# Shaping a nanobody against a molluscan BTB domain protein

We start with a nanobody that lays its three binding loops, the CDRs, across a mostly helical face of a BTB domain-containing protein from a mollusc. Every structure and binding effect here is computed, and none has been measured in a laboratory.

Target: MSELHKIRDGRIKLDIGGHQFTTSLTSLTRDPASMLSAMFSGRHDLKTEADGSYFIDRDGTHFRYILNYLRDGMIKEGTLPLNDNLWRELLTEAEYYQLNDLTEYLSSLLYSKSTPEGDTFV

Starting nanobody: QVQLVESGGGLVQAGDSLRLSCAASGRGFSYLSMGWFRQALGKEREFVAVIRGITGSTYYTDSVKGRFTISRDNAKNTVYLQMNSLKPEDTAVYYCARVIWLRIGTDVESLRPDYWGQGTQVTVSS

The predicted pose of the binder on its target:
Amino acid sequence: MSELHKIRDGRIKLDIGGHQFTTSLTSLTRDPASMLSAMFSGRHDLKTEADGSYFIDRDGTHFRYILNYLRDGMIKEGTLPLNDNLWRELLTEAEYYQLNDLTEYLSSLLYSKSTPEGDTFV
Amino acid sequence: QVQLVESGGGLVQAGDSLRLSCAASGRGFSYLSMGWFRQALGKEREFVAVIRGITGSTYYTDSVKGRFTISRDNAKNTVYLQMNSLKPEDTAVYYCARVIWLRIGTDVESLRPDYWGQGTQVTVSS
Repeated sequence: MSELHKIRDGRIKLDIGGHQFTTSLTSLTRDPASMLSAMFSGRHDLKTEADGSYFIDRDGTHFRYILNYLRDGMIKEGTLPLNDNLWRELLTEAEYYQLNDLTEYLSSLLYSKSTPEGDTFV
Repeated sequence: QVQLVESGGGLVQAGDSLRLSCAASGRGFSYLSMGWFRQALGKEREFVAVIRGITGSTYYTDSVKGRFTISRDNAKNTVYLQMNSLKPEDTAVYYCARVIWLRIGTDVESLRPDYWGQGTQVTVSS
């Protein structure tokens, strides 16, 4: 698959540790300081898998939160479960992708909150 | 569990300097952005300055740029506001805040304070 074909389609297929996502170049490059922006800015040769997807060897279980943050260009409060383990796992991924504002937000949740109770969102 | 305590306010004359301090309790100070806001009598609280936790980048409202400097000491969990060339217009209660950047970028209007100090009065006489 050629890089020109993927750019012309305007859609980017991602394989994050076996989890499939489809998004736009605009979303992936939303944060110019991020690792995703550096990967997809056209400054590096990127190779696709046979199915046209770009593979990232990370845990993709919670990647939808990362991607929705990039799609929205902001933190939408009330969309994360009240779950310290989820926040710690997301913090690890946010740090990996160099998403500094999301990292600060998740840090604020982890370092401000008491033990979670019930089905609430932050 | 997060507490912010300001100090260093007082009565000074125009042209004087003051240094405000804000001691933060809690964990993770070095990750977190800290800011100063002020509220003059009869006015809304307004942004003064912010320092990012991760990058250390600083941003100021236009009226204080070049006169005020925000800094932090992560070993002491403390953020400072050095205020030089003070004017009567700087008279206000100054509040330390922990802030979150909700929008990607440097738009200070997207800052969300989530914890506030009690405030310290700065009065600048003409």

Numbering runs sequentially along each chain, with no antibody scheme. CDR1 lies along the target helix bearing E104, S107 and Y111, and in CDR2 the binder's R52 forms a salt bridge with target D101. CDR3 reaches across to a target loop, where binder L102 and I104 make backbone hydrogen bonds with target I75 and G73, respectively. Each variant is built on the best design so far, the parent, and compared with it. All substitutions are in the binder.

## 1. R52H and I104F

With R52H and I104F, the variant scores far below the parent. It has no reliable bound structure, so we can only reason from the old contacts. Histidine, shorter and mostly neutral, would struggle to replace arginine's salt bridge with target D101. Phenylalanine may be too bulky for isoleucine's niche among target R30, D31, Y69 and G73.

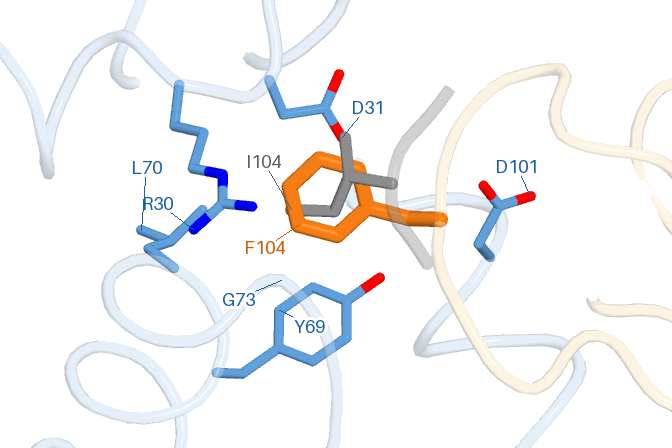
I104F beside target R30, D31, Y69 and G73, with the old side chain gray, the new one orange and target residues blue. Each close-up shows one of several predicted models, with close polar atoms joined by dashes; a bond that most other predictions lack is treated as absent in the text.

## 2. I100L and R103G

Together, I100L and R103G are predicted to weaken binding. Leucine rests against target Y105 and S108, just as isoleucine does. Glycine, however, gives up most of arginine's contact with target M74, and binder L102 leaves target E77. A more flexible CDR3 is a plausible cause, although the two substitutions are not separated.

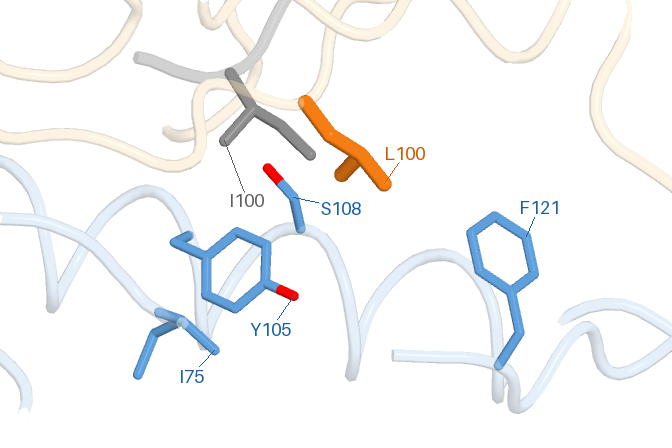
I100L with target I75, Y105 and S108.

## 3. I104S and R112K

Predicted affinity is much lower with I104S and R112K, and the nanobody cannot be placed with confidence. Serine removes most of the hydrophobic surface that faces target Y69 in the parent. Lysine keeps the positive charge but may not reproduce arginine's salt bridge with target E77. Either change could contribute.

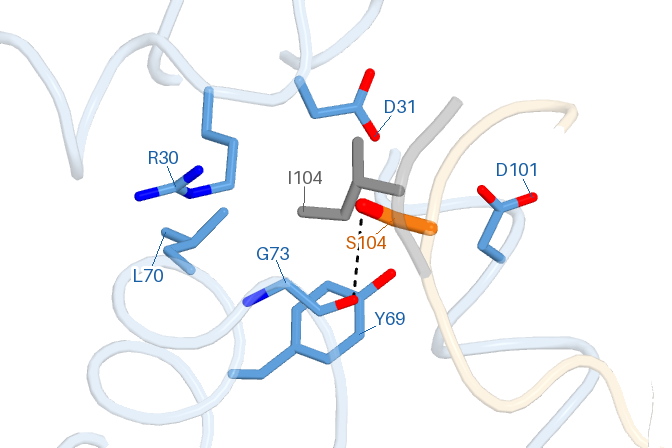
I104S among target R30, D31, Y69 and G73.

## 4. R52K

R52K on its own is predicted to strengthen binding. Lysine preserves the salt bridge with target D101, and the backbones of binder G53 and I54 gain hydrogen bonds to target E104. Perhaps the slimmer side chain lets CDR2 settle against the helix, outweighing the contacts that binder Y31 loses with target E95, T103 and S107. We carry R52K forward.

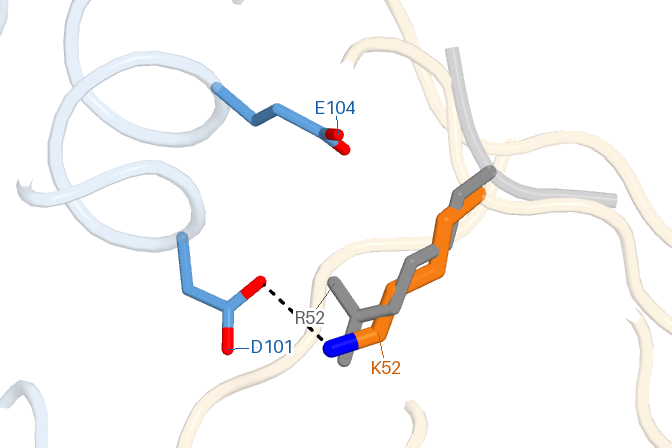
R52K next to target D101 and E104.

## 5. R98N and R112K

The pair R98N and R112K scores below the parent. Asparagine trades arginine's hydrogen bond with target S112 for one with target S108. Lysine loses the salt bridge to target E77 and finds no lasting partner, while binder L102 loses its backbone bond to target I75. The reach of these arginines may help hold CDR3 in place.

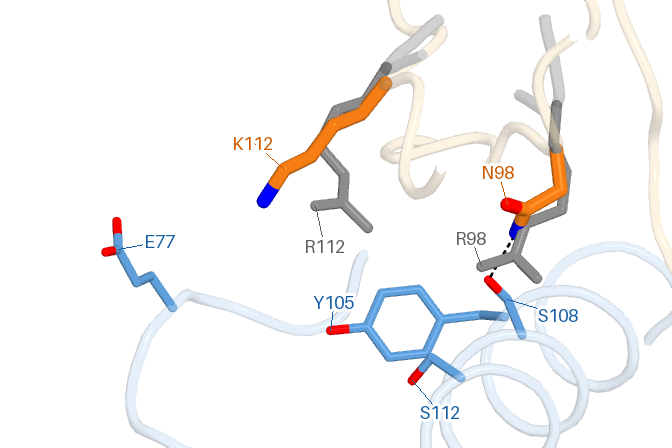
R98N and R112K with target E77, Y105, S108 and S112.

## 6. Y31R and L32F

With Y31R and L32F, predicted affinity is higher. In this parent, binder Y31 only grazes the target. Arginine forms a salt bridge with target E95, hydrogen-bonds to target S107 and lies against target Y111. Phenylalanine extends leucine's contact with target S107 to S108. Charge pairing and broader coverage may both help, even though the CDR2 backbone bonds to target E104 disappear. Both substitutions join R52K in the parent.

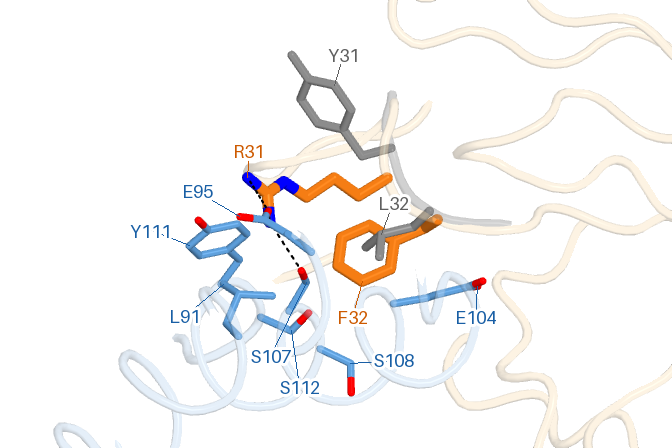
Y31R and L32F facing target E95, S107, S108 and Y111.

## 7. T55Q and I104R

Combining T55Q with I104R is predicted to weaken binding sharply. Glutamine makes fuller contact with target N100 than threonine does. Arginine keeps the backbone bond to target G73 and adds a hydrogen bond to the backbone of target R30, but it also brings its positive charge close to that residue's own. Repulsion in a niche suited to a hydrophobic group is a likely cost.

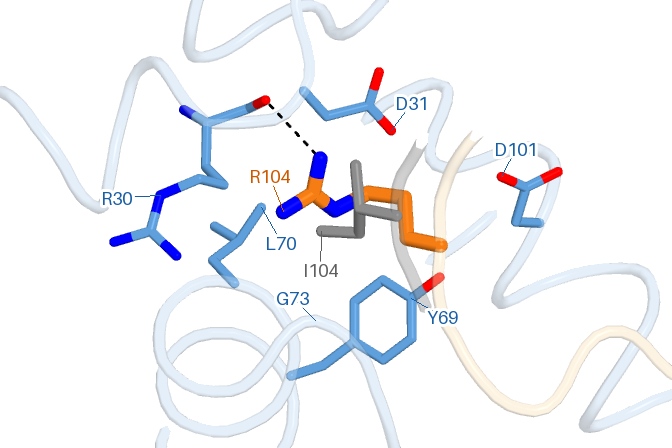
I104R near target R30, D31, Y69 and D101.

## 8. R31Y and W101F

R31Y with W101F leaves predicted affinity about the same. The restored tyrosine hydrogen-bonds to target E95 in place of the salt bridge and touches target T103, S107 and Y111. Phenylalanine only brushes target D101, where tryptophan makes firmer contact. So with binder F32 present, tyrosine seems a workable alternative to arginine, unless the two substitutions offset each other. The parent keeps R31 and W101.

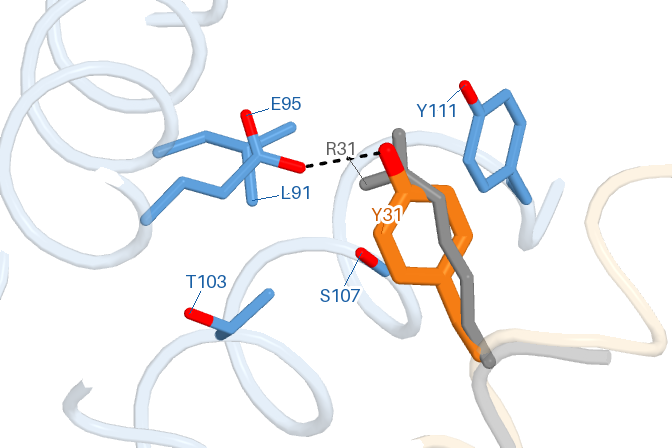
R31Y with target E95, T103, S107 and Y111.

## 9. F32K and R103Q

The variant carrying F32K and R103Q scores far below the parent. Glutamine retains arginine's contact with target M74. Lysine replaces the ring lying over target S107 and S108 with a hydrogen bond to S107, and binder R31 and R98 lose their hydrogen bonds to target S107 and S112. Placing a charge where a hydrophobic group covers the helix may be the larger problem.

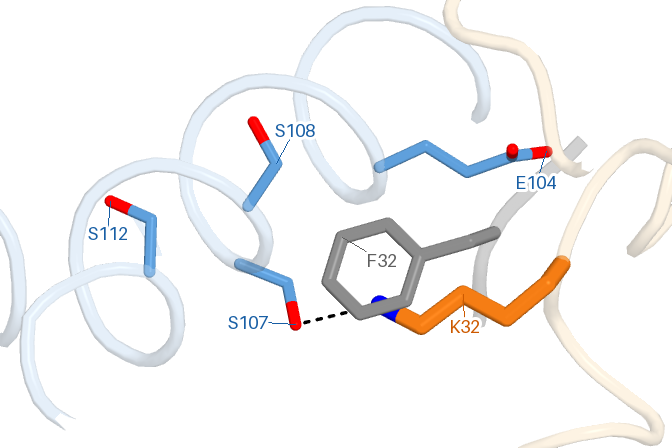
F32K against target E104, S107, S108 and S112.

## 10. K52P and G105S

K52P and G105S give a far lower predicted affinity, and no dependable binding arrangement emerges. Proline cannot make lysine's salt bridge with target D101, and its ring may distort CDR2. Binder G105 hardly meets the target in the parent, though glycine's flexibility could matter to the shape of CDR3.

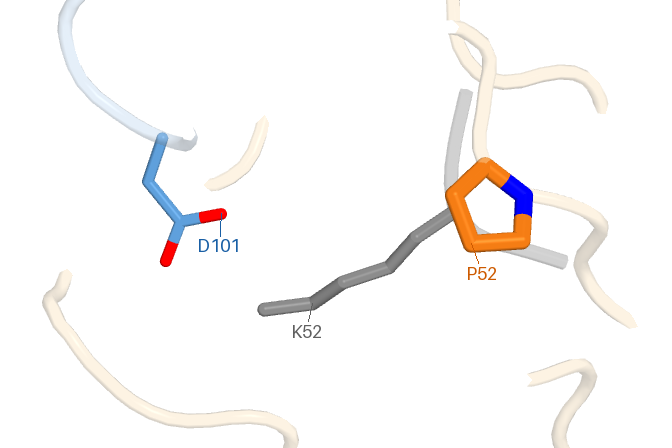
K52P beside target D101.

## 11. W101N and I104N

Introducing W101N and I104N is predicted to weaken binding greatly. Binder N101 loses most of tryptophan's contact with target D101. Binder N104 keeps the backbone bond to target G73 and hydrogen-bonds to target D31, but no longer reaches target R30. Binder L102 also stops resting on target I75 and E77. The new polar bonding apparently cannot repay the lost hydrophobic contact.

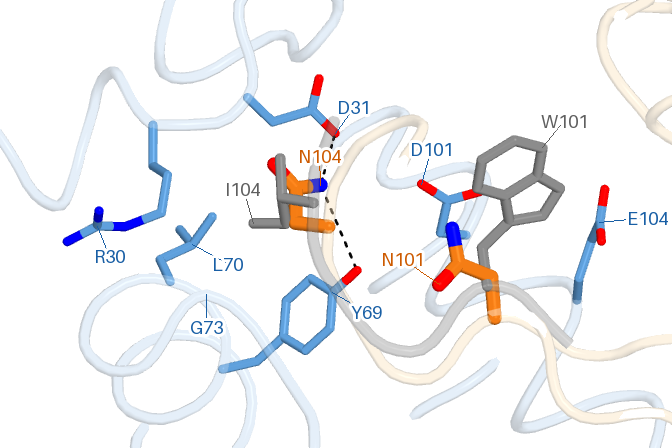
W101N and I104N with target R30, D31, Y69 and D101.

## 12. W101F and I104S

For W101F plus I104S, predicted affinity is lower. Phenylalanine still meets target D101, but serine keeps only target D31 from isoleucine's niche and loses the backbone bond to target G73. Since W101F appears tolerated in variant 8, serine is the likelier cause.

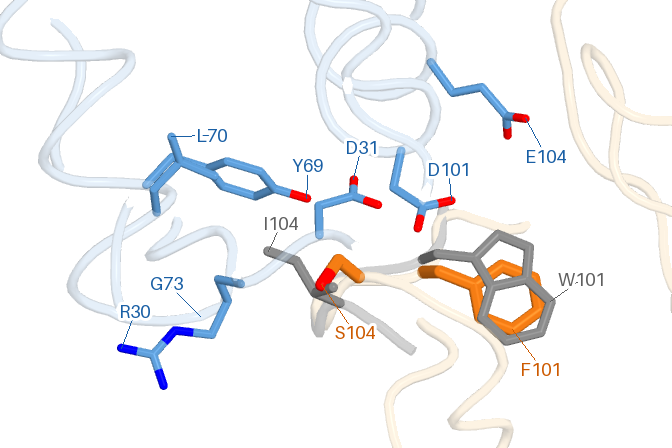
W101F and I104S near target D31, Y69, G73 and D101.

## 13. R31H

The single substitution R31H scores below the parent. Histidine keeps the hydrogen bond to target S107 but loses target E95 and Y111, both of which arginine and tyrosine can reach. It is probably too short to span them. Farther away, binder L102 also loses its hold on target I75.

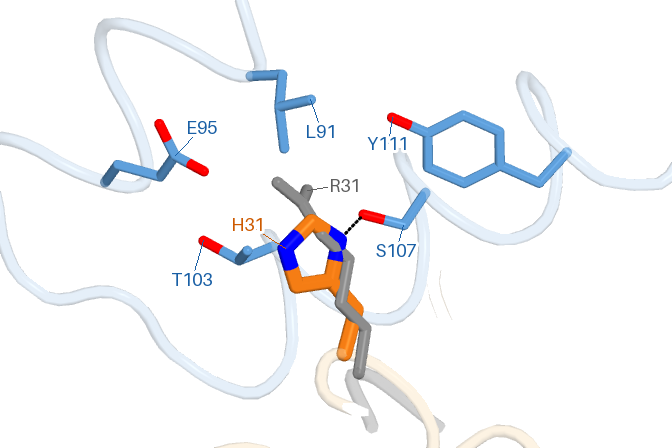
R31H with target E95, S107 and Y111.

## 14. I100A and W101F

I100A paired with W101F is predicted to weaken binding. Alanine still touches target Y105, while phenylalanine only skims target D101. These contacts explain little of the drop, but shrinking two neighbouring side chains may leave this part of the interface loosely filled.

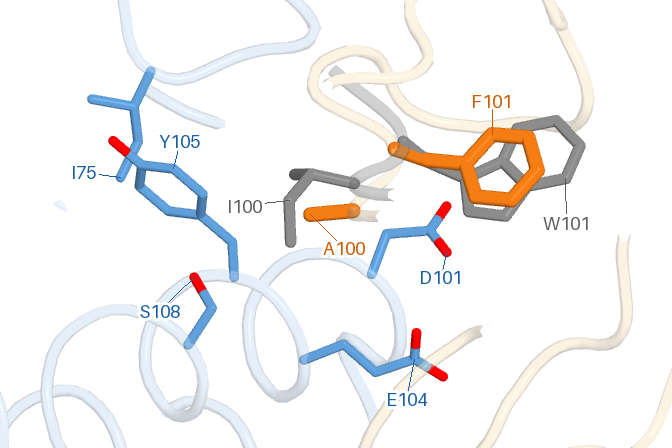
I100A and W101F with target I75, D101, Y105 and S108.

## 15. I100L and T106D

With I100L and T106D, the variant scores above the parent. Where isoleucine meets only target Y105, leucine also reaches target E104 and S108, and binder F32 and L102 gain contacts with target E104 and Y105, respectively. Aspartate replaces a threonine that has no steady partner and sits near target D101, a like charge, so its contacts suggest no benefit. Closer packing is a plausible explanation, but I100L is never tested alone and also appears in the lower-scoring variant 2. We keep both substitutions.

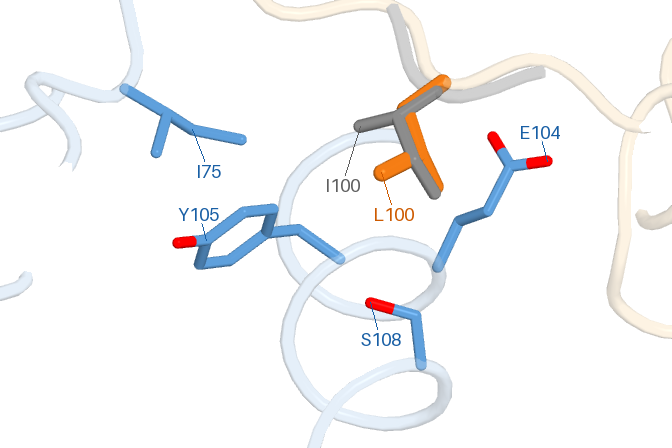
I100L against target E104, Y105 and S108.

## What this target wants from a binder

The best design overall is variant 15, carrying Y31R, L32F, R52K, I100L and T106D. It scores far above the starting nanobody, and its interface is predicted with confidence.

Final nanobody: QVQLVESGGGLVQAGDSLRLSCAASGRGFSRFSMGWFRQALGKEREFVAVIKGITGSTYYTDSVKGRFTISRDNAKNTVYLQMNSLKPEDTAVYYCARVLWLRIGDDVESLRPDYWGQGTQVTVSS

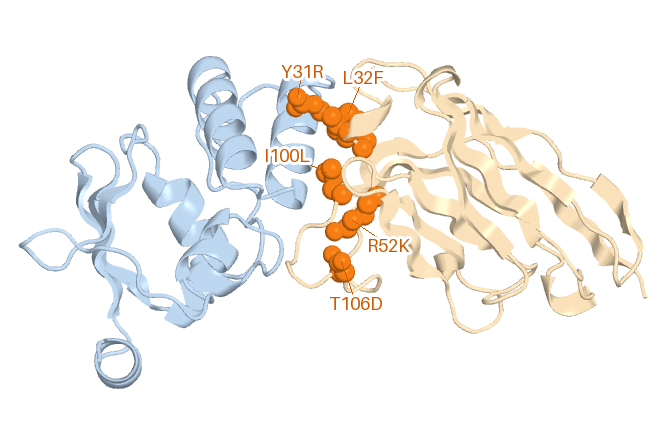
The final complex, with the target pale blue, the binder pale orange and side chains that differ from the start as orange spheres.

Along the target's helices, the predictions favor a long side chain at binder position 31, arginine or tyrosine, that reaches target E95 and Y111. They favor substantial hydrophobic groups at binder positions 32 and 100, here phenylalanine and leucine. Binder position 52 appears to want a positive charge opposite target D101, and lysine there is the only gain traced to a single substitution.

At the target's loops, the favored designs keep the backbone bonds from binder L102 and I104, with isoleucine filling the niche by target Y69. Every replacement of that isoleucine, whether aromatic, polar or charged, scores lower, though always alongside another change. These designs also keep binder arginines 98, 103 and 112, facing target S112, M74 and E77.

The predictions argue against histidine at binder position 31. Less directly, from paired substitutions, they also argue against lysine at binder position 32, histidine or proline at 52, and trimming the CDR3 side chains at 100 and 103 to alanine or glycine.